# Fitting a helical minibinder to an antibiotic biosynthesis monooxygenase

## How the starting design sits

The target is an antibiotic biosynthesis monooxygenase from Pseudomonadota; the sequence may be only one domain of it. The binder is an 83-residue helical minibinder. Nothing here has been tested at the bench: structures and outcomes alike are computed.

Target sequence: MKKYHFLAFACKDIISSDHCLPATLARGGPPFRGKTVTVEYIRYVLNRHSGEELVAAYRVAAENLRAAPECLAYELTRCEEDPNSYVLRIRWTSTSDHLQKFRKGPHFPPFFAAIKPFVDEIAEMRHYADTGVAWQR

Starting design: MKLEEAIQRFADENYENGLTEEEVKDAFLHILYMAMGSHGTPPGPKEIFKNPEFYRELLKTEKDPVRRKAIEIMLEIAEEAQQ

The two are predicted to dock like this:
């Protein structure tokens, strides 16, 4: 067996899977400028790991999110209607701070090392801008 | 180039450069994660192996020699796919 077998497997699951978003995400006009808070959603649809393994990995990874001043909040939740689906929600000081500070900073390597086994099970990763419609009891 | 052929070439060239299976897997998962975070959605199979500009941008900040070599191979594949 050629050594590429793992890579072909991972690539087929992520890139050609039905859980990949269809062309519903338009690459619209320019993104927000300036430093506005953004929420990142990372959706996992597990097919090789258990939810317990993902949760355990994120307990470790979250230490690196908490250590980064550009990370304002995080939570990992499980879809009740599809228990193989999980969403990590991260509030960042801005999309630019996420991509230019966190991903290039000292906390990203240990964060990535903790979640690396699950990357081929990510179905969605996007930033969402605040709309002003929010409330918390 | 078909997706399977691109994957095979990526693997073969990295193994020829002395990377282990774990190093090739690690480099590919890192590249995939960065693509998702930079562009909002996972690139389709054609985009991951056809977008040299993405790999040029990754090389500006990647410091790990193993990942740099893997990204350079992806850049070669993507540049050839555009010819």
């Amino acid at each position: 067996m050629k050594k590429y077998h793992f890579l072909a497997f991972a690539c087929k699951d992520i890139i050609s899977s039905d859980h990949c978003l269809p062309a519903t995400l338009a690459r619209g006009g320019p993104p927000f400028r300036g430093k506005t808070v953004t929420v990142e959603y990372i959706r996992y649809v597990l097919n090789r790991h258990s939810g317990e393994e993902l949760v355990a990995a994120y307990r470790v990874a979250a230490e690196n999110l908490r250590a980064a001043p550009e990370c304002l909040a995080y939570e990992l939740t499980r879809c009740e209607e599809d228990p193989n689906s999980y969403v990590l929600r991260i509030r960042w000081t801005s999309t630019s701070d996420h991509l230019q500070k966190f991903r290039k900073g000292p906390h990203f390597p240990p964060f990535f090392a903790a979640i690396k086994p699950f990357v081929d099970e990510i179905a969605e990763m996007r930033h969402y801008a605040d709309t002003g419609v929010a409330w918390q009891r | 180039m078909k997706l399977e052929e691109a994957i095979q070439r990526f693997a073969d060239e990295n193994y020829e450069n002395g990377l282990t299976e774990e190093e090739v897997k690690d480099a590919f998962l890192h590249i995939l994660y960065m693509a998702m975070g930079s562009h909002g959605t996972p690139p389709g199979p054609k985009e991951i192996f056809k977008n040299p500009e993405f790999y040029r941008e990754l090389l500006k900040t990647e410091k790990d020699p193993v990942r740099r070599k893997a990204i350079e191979i992806m850049l070669e594949i993507a540049e050839e796919a555009q010819q």

Helix 2 of the binder does most of the work in the starting model. Its Tyr33 sits among target Arg103, Phe108, Phe112, Ile115, Val119, Ile122 and Met125, while Phe28 rests on target Leu7 and Cys11. Asp26 forms a salt bridge with target Lys116. Helix 1 lies along the target's first helix, with Ile7 on Leu7 and Cys11, and helix 3 adds one contact, Thr61 on target Lys104. Each round below edits the current lead, the best design so far, and replaces it only if the prediction improves.

## Helix 1 and the middle of helix 2

Round 1 makes three edits to the starting design: Ala11Trp and Tyr15Glu on helix 1, and Tyr33Gln on helix 2. Carrying them, the binder is predicted to be a far weaker binder than the current lead, which stays as it is. Before the edits, Ala11 touches target Tyr4, Tyr15 touches target Lys3, and Tyr33 fills its large, mostly greasy pocket. The variant has no reliable modelled pose, so its new contacts can't be read. Glutamine is polar and lacks tyrosine's ring, which may suit that pocket poorly, but the three edits are not separated.

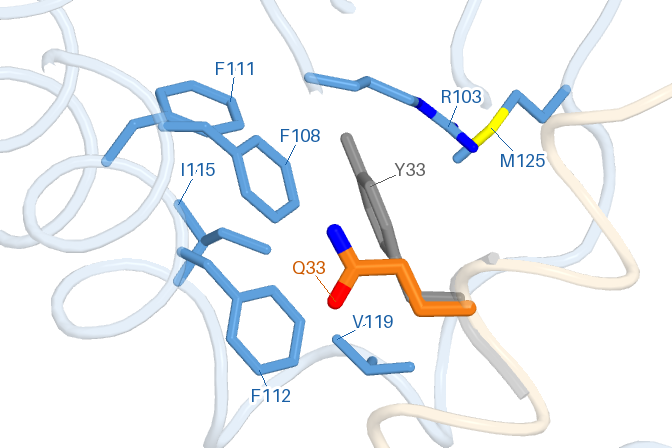
Close-up of Tyr33Gln laid onto the starting design's pose, old side chain gray and new one orange, with target Arg103, Phe108, Phe112 and Val119 among the residues in blue. These views use one predicted model apiece and draw its polar contacts as dashes; only those that persist from model to model count as bonds in the text.

Round 2 edits Gln8Lys and Tyr15Lys on helix 1 and Pro45Tyr in the loop after helix 2. Per the run's predictions, the set appears to be neutral, and the current lead stays. Gln8 gives up target Tyr4 and Tyr15 gives up target Lys3; neither new lysine holds a steady contact. Tyr45, in place of a proline that only grazed target Ile15, now rests on target Cys11 and Ile14. The binder also shifts, bringing Pro42 and Pro43 to target Arg126, Ala123 and Glu124 while Ile7, Ala11 and Lys25 lose contacts. The new loop contacts may offset the losses on helix 1.

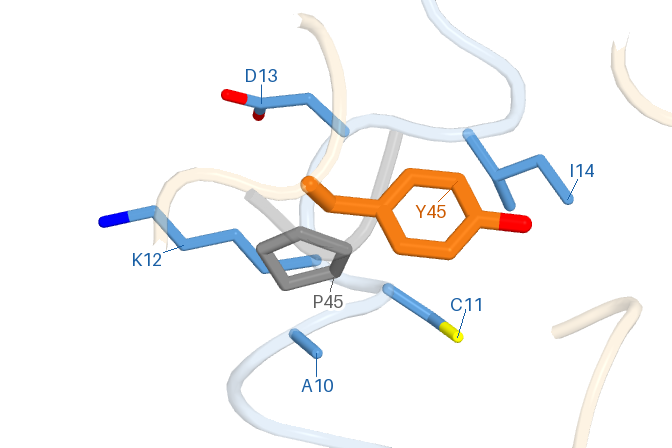
Close-up of Pro45Tyr, with the old binder laid onto the new pose and target Cys11 and Ile14 among the residues drawn.

Round 3 edits Gln8Val on helix 1 and Tyr33Leu on helix 2. The pair appears detrimental to predicted binding, so the current lead stays. Gln8 had rested on target Tyr4, and Tyr33 on its ring of seven target residues. Again no dependable pose comes out of the model. Leucine is greasy but smaller than tyrosine and not aromatic, so it may leave part of the pocket unfilled; the share owed to Gln8Val is unknown.

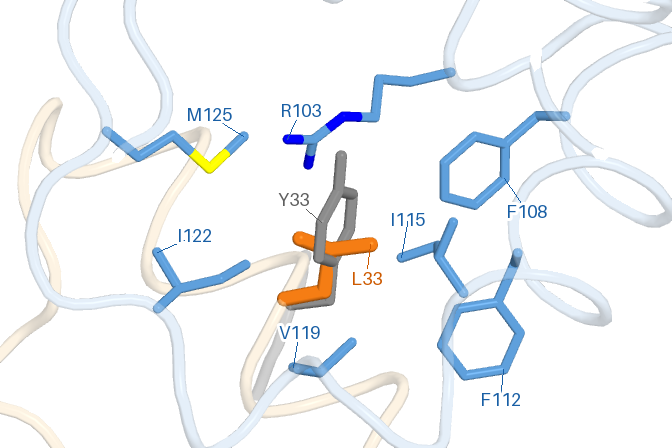
Close-up of Tyr33Leu, with target Arg103, Phe108, Phe112, Ile115, Val119, Ile122 and Met125 drawn.

Round 4 edits Phe10Leu on helix 1 and Asp26Glu on helix 2. The predicted outcome is a complex with the target left about unchanged, and the current lead stays. Leu10 loses the steady contact Phe10 had with target Leu7. Glu26 keeps both the packing and the salt bridge with target Lys116, as expected of a residue with the same charge. The pose shifts, and Ile7 and Lys25 lose their contacts with target Leu7, Cys11 and Phe6.

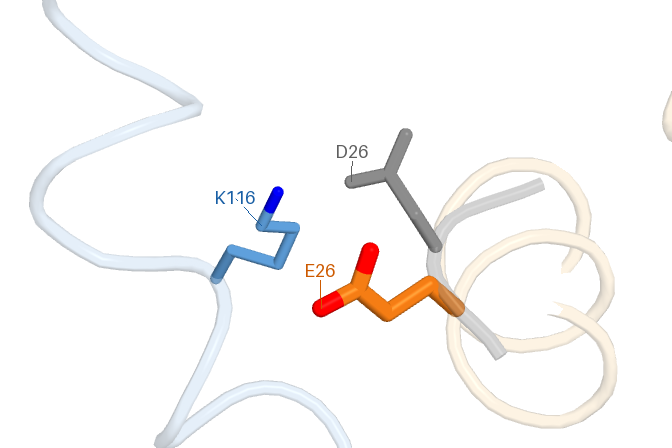
Close-up of Asp26Glu, with target Lys116 drawn.

## Position 30, position 10 and the far end of helix 2

Round 5 edits His30Phe on helix 2 and Gly44Asn in the loop. Carrying both, the design is predicted to be a stronger binder than the current lead, and it becomes the new one. His30 touched only target Phe112; Phe30 reaches both Phe108 and Phe112. A greasy aromatic ring plausibly suits these two phenylalanines better than histidine does. Position 44 stays at the margin, moving from a slight touch on target Ile15 to one on Leu21, and Leu32 loses target Val119. The two edits are not tested apart.

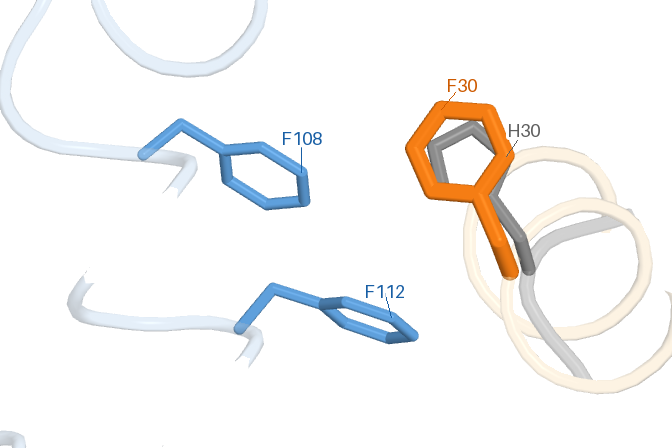
Close-up of His30Phe, with target Phe108 and Phe112 drawn.

Round 6 makes a single edit, Phe10Met on helix 1. Per the run's predictions, it appears to be neutral, and the current lead stays. Phe10 has no steady target contact in this lead, and neither does Met10, which probably explains why the swap matters so little. Changes appear in the loop instead: Lys46 gains target Ile15 and a salt bridge with target Asp18, while Pro45 leaves Ile15.

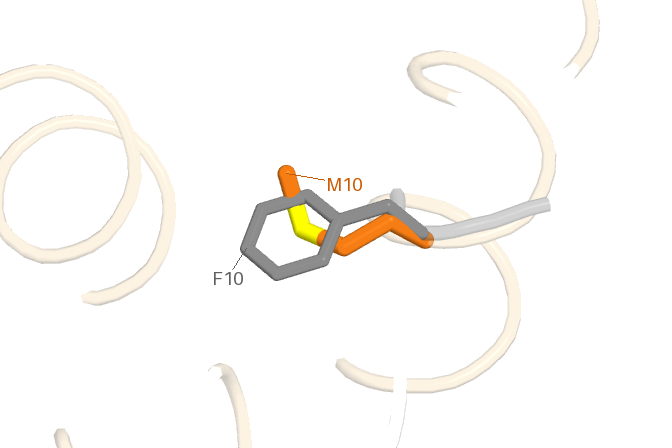
Close-up of Phe10Met, with no target residue close enough to be drawn.

Round 7 edits three positions on helix 2: Leu29Phe, Tyr33Gln and Met36Phe. Together they appear strongly detrimental to predicted binding, and the current lead stays. Leu29 had sat on target Lys116 and Val119, Tyr33 in its usual pocket, and Met36 on target Ile122 and Met125. The variant's pose can't be trusted, so no replacement contacts can be described. A polar glutamine among greasy target residues is again a plausible part of the problem, but the two added phenylalanines may contribute as well.

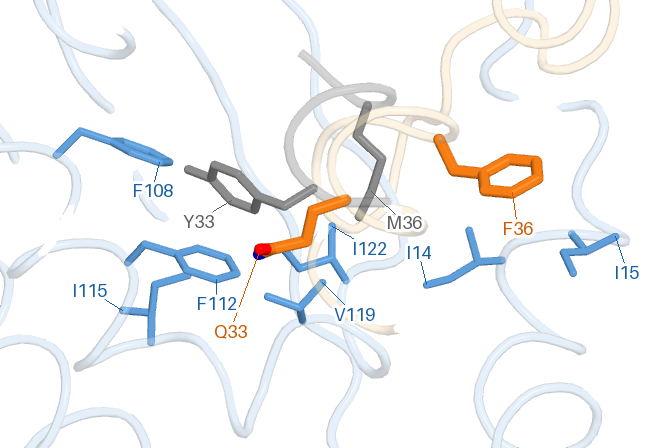
Close-up of Tyr33Gln and Met36Phe laid onto the earlier design's pose, with target Phe108, Phe112, Val119 and Ile122 among the residues drawn.

## Helix 3, helix 2 and the loop between them

Round 8 makes a single edit, Lys60Glu on helix 3. The predicted outcome is a more stable complex with the target, and this design becomes the current lead. Lys60 had no steady contact; Glu60 comes just within reach of target Lys104. Swapping a positive charge for a negative one near that lysine is a likely reason for the gain. Elsewhere, Leu3 gains target Ile14, Leu32 regains Val119, and Pro45 gives up Ile15.

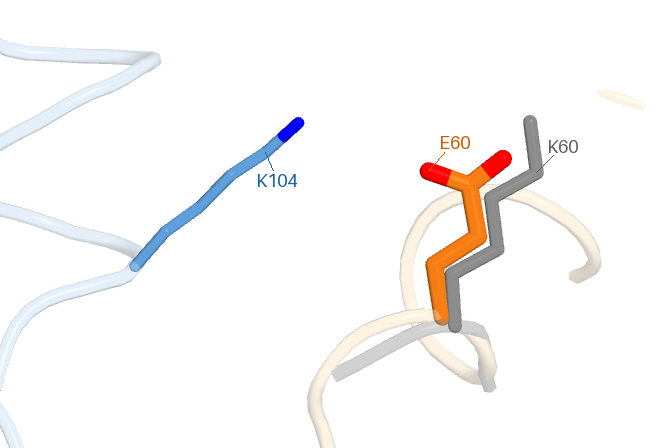
Close-up of Lys60Glu, with target Lys104 drawn.

Round 9 edits Glu21Ser, Leu29Phe and Gly37Ala, all on helix 2. Carrying them, the binder is predicted to be far weaker than the current lead, which stays. Glu21 had lightly touched target Lys2 and Lys3; Ser21 holds nothing steadily, and the loss of a negative charge beside two lysines may hurt. Phe29 trades target Lys116 for Asp120 while keeping Val119, and Ala37 settles on target Met125. The pose shifts, and three hydrogen bonds disappear: Gln8 to target Tyr4, Tyr15 to the backbone of target Lys3, and the backbone of Met34 to target Arg103. The edits can't be ranked against one another.

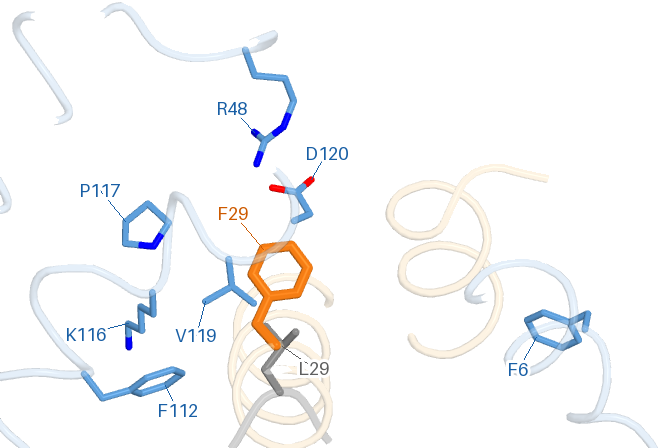
Close-up of Leu29Phe, with target Phe112, Lys116, Val119 and Asp120 among the residues drawn.

Round 10 edits Ile7Leu on helix 1 and Pro42Gly in the loop. Per the run's predictions, the pair appears to boost binding, and the design becomes the current lead. The edited positions themselves don't explain this: Leu7 touches target Leu7 and Cys11 more lightly than Ile7 did, and position 42 has no steady contact before or after. The pose shifts, so that His39 gains target Thr95 and His127, while Gln8 and Ala11 let go of target Tyr4. Whether the His39 contacts account for the gain is open.

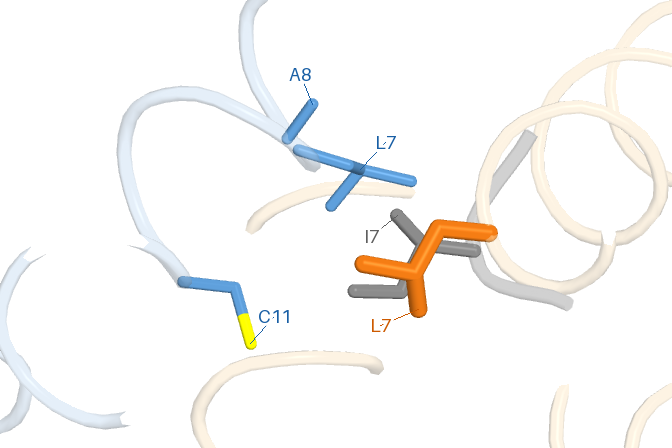
Close-up of Ile7Leu, with target Leu7, Ala8 and Cys11 drawn.

Round 11 edits Lys25Arg and Leu32Arg on helix 2 and Pro43Ile in the loop. The set appears detrimental to predicted binding, and the current lead stays. Arg25 still only brushes target Phe6, and position 43 remains without a steady contact. Arg32 stays against target Ile14, where a charged side chain is probably a poorer partner than leucine. Glu60 gains a salt bridge with target Lys104, yet Val24 loses Phe6, Leu29 loses Lys116 and His39 loses His127.

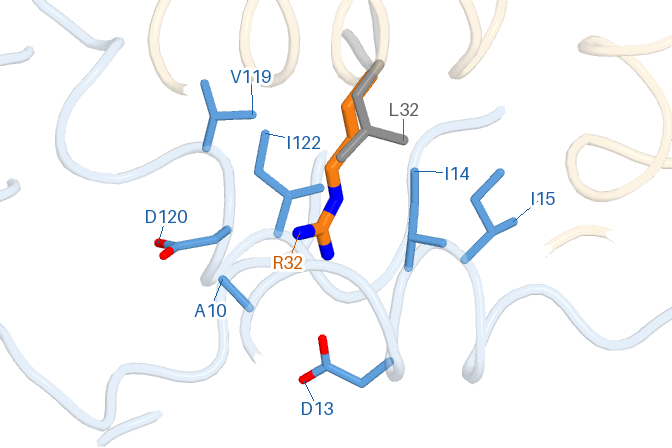
Close-up of Leu32Arg, with target Ile14, Val119, Asp120 and Ile122 among the residues drawn.

## Position 10 again, and along helix 2

Round 12 edits Phe10Trp on helix 1, Glu62Gln in the loop after helix 3, and Val66Lys on helix 4. The predicted outcome is a more stable complex with the target, and this design becomes the current lead. Phe10 had no steady contact; Trp10, larger and still aromatic, rests on target Phe6, which may contribute. Positions 62 and 66 touch nothing steadily before or after. Glu57 gains a hydrogen bond to target Gln100 and a contact with Lys104, while Asp26 no longer packs against Lys116. The three edits are not separated.

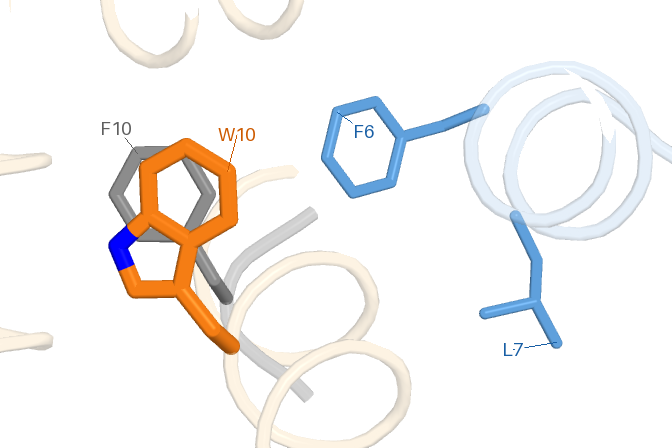
Close-up of Phe10Trp, with target Phe6 and Leu7 drawn.

Round 13 edits Leu32Met and Gly37Asn on helix 2. Carrying both, the binder is predicted to be far weaker than the current lead, which stays. Met32 keeps target Ile14 but loses Val119. Gly37 had made a hydrogen bond to target Arg103 through its backbone; Asn37 instead bonds to target Glu40 and His127 and leans on Met125 and Arg126. So the round loses despite new contacts, perhaps because a side chain larger than glycine's fits badly here. His39 also loses His127, and Lys46 its salt bridge with target Asp18.

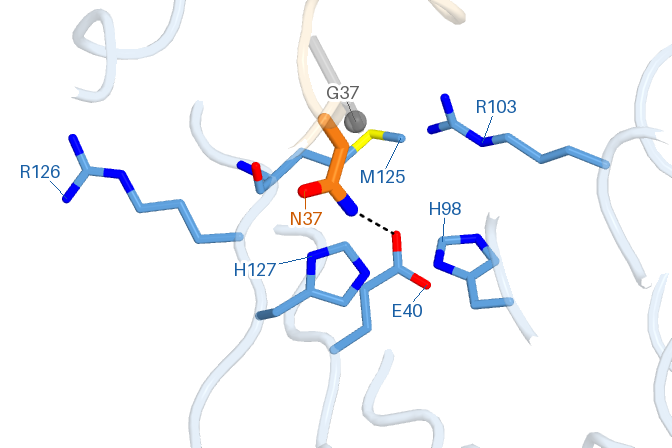
Close-up of Gly37Asn, with target Glu40, Arg103, Met125, Arg126 and His127 among the residues drawn.

Round 14 edits Glu21Asp and Val24Ile on helix 2. Per the run's predictions, the pair appears to be neutral, and the current lead stays. Glu21 had rested on target Lys2 and His5, with a hydrogen bond to His5; Asp21 gives these up for a salt bridge with Lys2. Ile24, another greasy side chain, keeps Val24's contact with target Phe6. Around them, Leu3, Ala11 and Asp12 gain contacts with target Cys11 and Tyr4, while Trp10 and Ala11 leave Phe6 and Leu29 leaves Phe9. Gains and losses may simply balance.

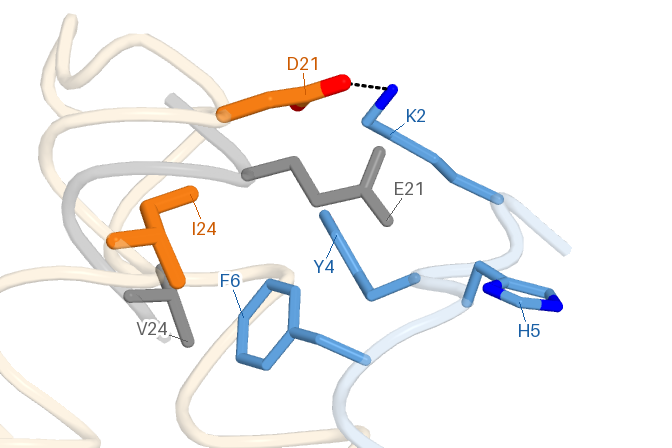
Close-up of Glu21Asp and Val24Ile, with target Lys2, Tyr4, His5 and Phe6 drawn.

Round 15 edits Leu32Phe on helix 2 and Lys46Phe in the loop. The pair appears strongly detrimental to predicted binding, and the current lead stays. Phe32 holds target Ile14 but not Val119. Lys46 had paired with target Asp18 and rested on Leu21; Phe46 moves onto Ile14 and Ile15, and without a charge it can't replace that salt bridge, a plausible part of the loss. The pose shifts, Trp10 and Ala11 come away from target Phe6, and Gly37 loses its backbone hydrogen bond to Arg103.

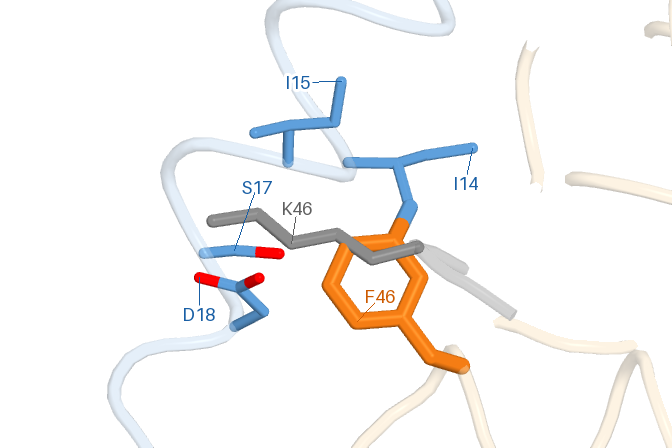
Close-up of Lys46Phe, with the old binder laid onto the new pose and target Ile14, Ile15, Ser17 and Asp18 drawn.

## Polar positions, the loop and the core of helix 2

Round 16 edits Glu4Gln and Ala11Ser on helix 1. The predicted outcome is a complex with the target left about unchanged, and the current lead stays. Glu4 had rested on target Cys11; Gln4 only brushes Leu7. Ser11, barely larger than alanine, stays on target Phe6. Glu57 loses its hydrogen bond to target Gln100. These changes are small, in keeping with the result.

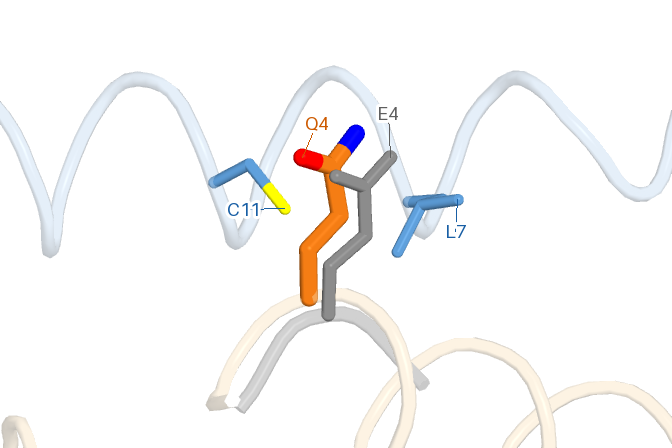
Close-up of Glu4Gln, with target Leu7 and Cys11 drawn.

Round 17 edits Glu21Asp and Asp26Glu on helix 2. Carrying both, the binder is predicted to be weaker than the current lead, which stays. Asp21 drops target His5 and only grazes Lys2. Glu26 packs against target Lys116 but no longer forms the salt bridge Asp26 had, and Leu29 leaves Lys116 too. The lost charge pairing is a likely factor. Each edit looked neutral in an earlier round with a different partner, so neither can be blamed alone.

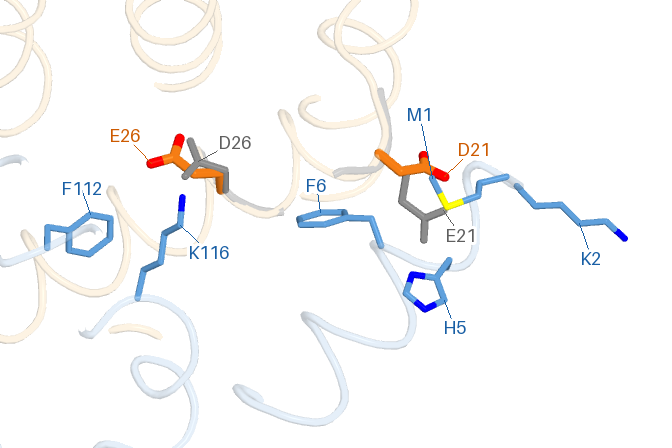
Close-up of Glu21Asp and Asp26Glu, with target Lys2, His5 and Lys116 among the residues drawn.

Round 18 edits Pro43Gly and Asn44Ile in the loop. Per the run's predictions, the pair appears to be neutral, and the current lead stays. Position 43 has no steady contact either way. Asn44 had rested on target Pro22, and Ile44 moves to target Ile14, a greasy match that may make up for what is lost. The pose shifts: Tyr15 trades target Lys3 for Tyr4, Leu29 trades Phe9 for Asp120, Leu32 gains Asp120, and Phe30 loses Phe108.

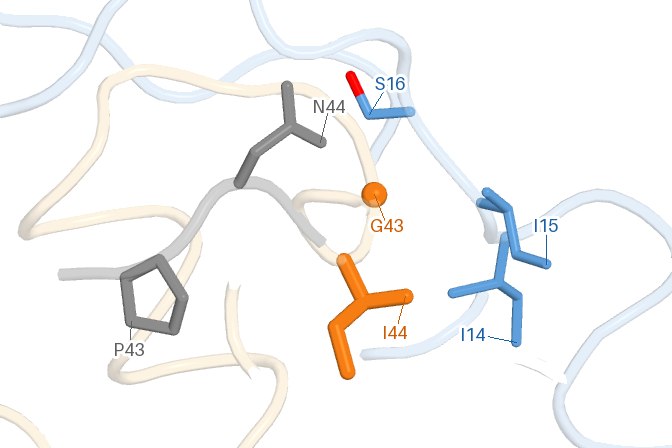
Close-up of Asn44Ile and Pro43Gly, with the old binder laid onto the new pose and target Ile14, Ile15 and Ser16 drawn.

Round 19 edits Leu7Met on helix 1, and Phe28His and Gly37Asn on helix 2. The set appears strongly detrimental to predicted binding, and the current lead stays. Leu7 had only light contacts, but Phe28 sat on target Phe6, Ala10, Ile14 and Ile15, and Gly37 held Arg103 through its backbone. No trustworthy pose is modelled for the variant. Histidine is more polar than phenylalanine and may suit that greasy patch badly, though Gly37Asn was also present in an earlier losing round.

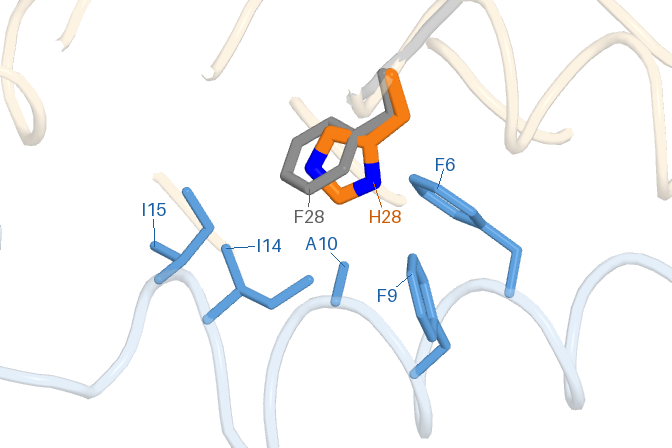
Close-up of Phe28His laid onto the earlier design's pose, with target Phe6, Phe9, Ala10, Ile14 and Ile15 drawn.

## The finished design

The best design is the lead set in round 12. It carries Ile7Leu, Phe10Trp, His30Phe, Pro42Gly, Gly44Asn, Lys60Glu, Glu62Gln and Val66Lys, and is predicted to bind far better than the starting design. Its interface is modelled with confidence.

Final design: MKLEEALQRWADENYENGLTEEEVKDAFLFILYMAMGSHGTGPNPKEIFKNPEFYRELLETQKDPKRRKAIEIMLEIAEEAQQ

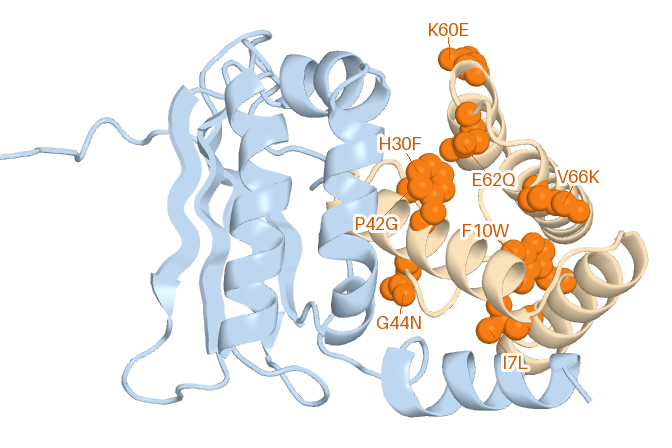
The whole final complex, target in pale blue and binder in pale orange, with the side chains that differ from the starting design as orange spheres.

## What this target wants from a binder

The predictions favor a greasy, closely fitted helix 2. Tyr33 belongs among target Phe108, Phe112, Ile115, Val119, Ile122 and Met125; every round that replaced it, with glutamine or leucine, lost. Phe28 covers target Phe6, Ala10, Ile14 and Ile15, and the one round with histidine there lost heavily. Leucine is favored at 32, against Ile14 and Val119, over arginine, methionine or phenylalanine, and at 29 over phenylalanine. All these losses came with other edits, so they are strong hints and not proof. At 30, an aromatic, greasy side chain facing Phe108 and Phe112 looks better than histidine, though it arrived together with Gly44Asn.

Position 37 is best left as glycine, whose backbone bonds to target Arg103. Alanine and asparagine there appeared only in rounds that lost heavily, again in company.

Around this core, the target offers positive charges that call for acidic partners. The clearest case is Glu60 near target Lys104, since that edit was tested alone. Asp26 pairs with Lys116, and Glu21 sits by Lys2 and His5; swapping aspartate and glutamate was tolerated at either site but not at both together. In the loop, Lys46 answers target Asp18, and the only round that removed it lost heavily, with Leu32 changed as well.

Helix 1 is more forgiving. Position 10 accepts leucine or methionine with little change, and tryptophan, which reaches target Phe6, came in with a winning set. Glu4Gln with Ala11Ser was neutral, as were the loop changes Pro45Tyr and Pro43Gly with Asn44Ile in their rounds. What to avoid, then, is polar or charged side chains in the greasy pockets of helix 2, a side chain at position 37, and edits that give up several charge pairs at once.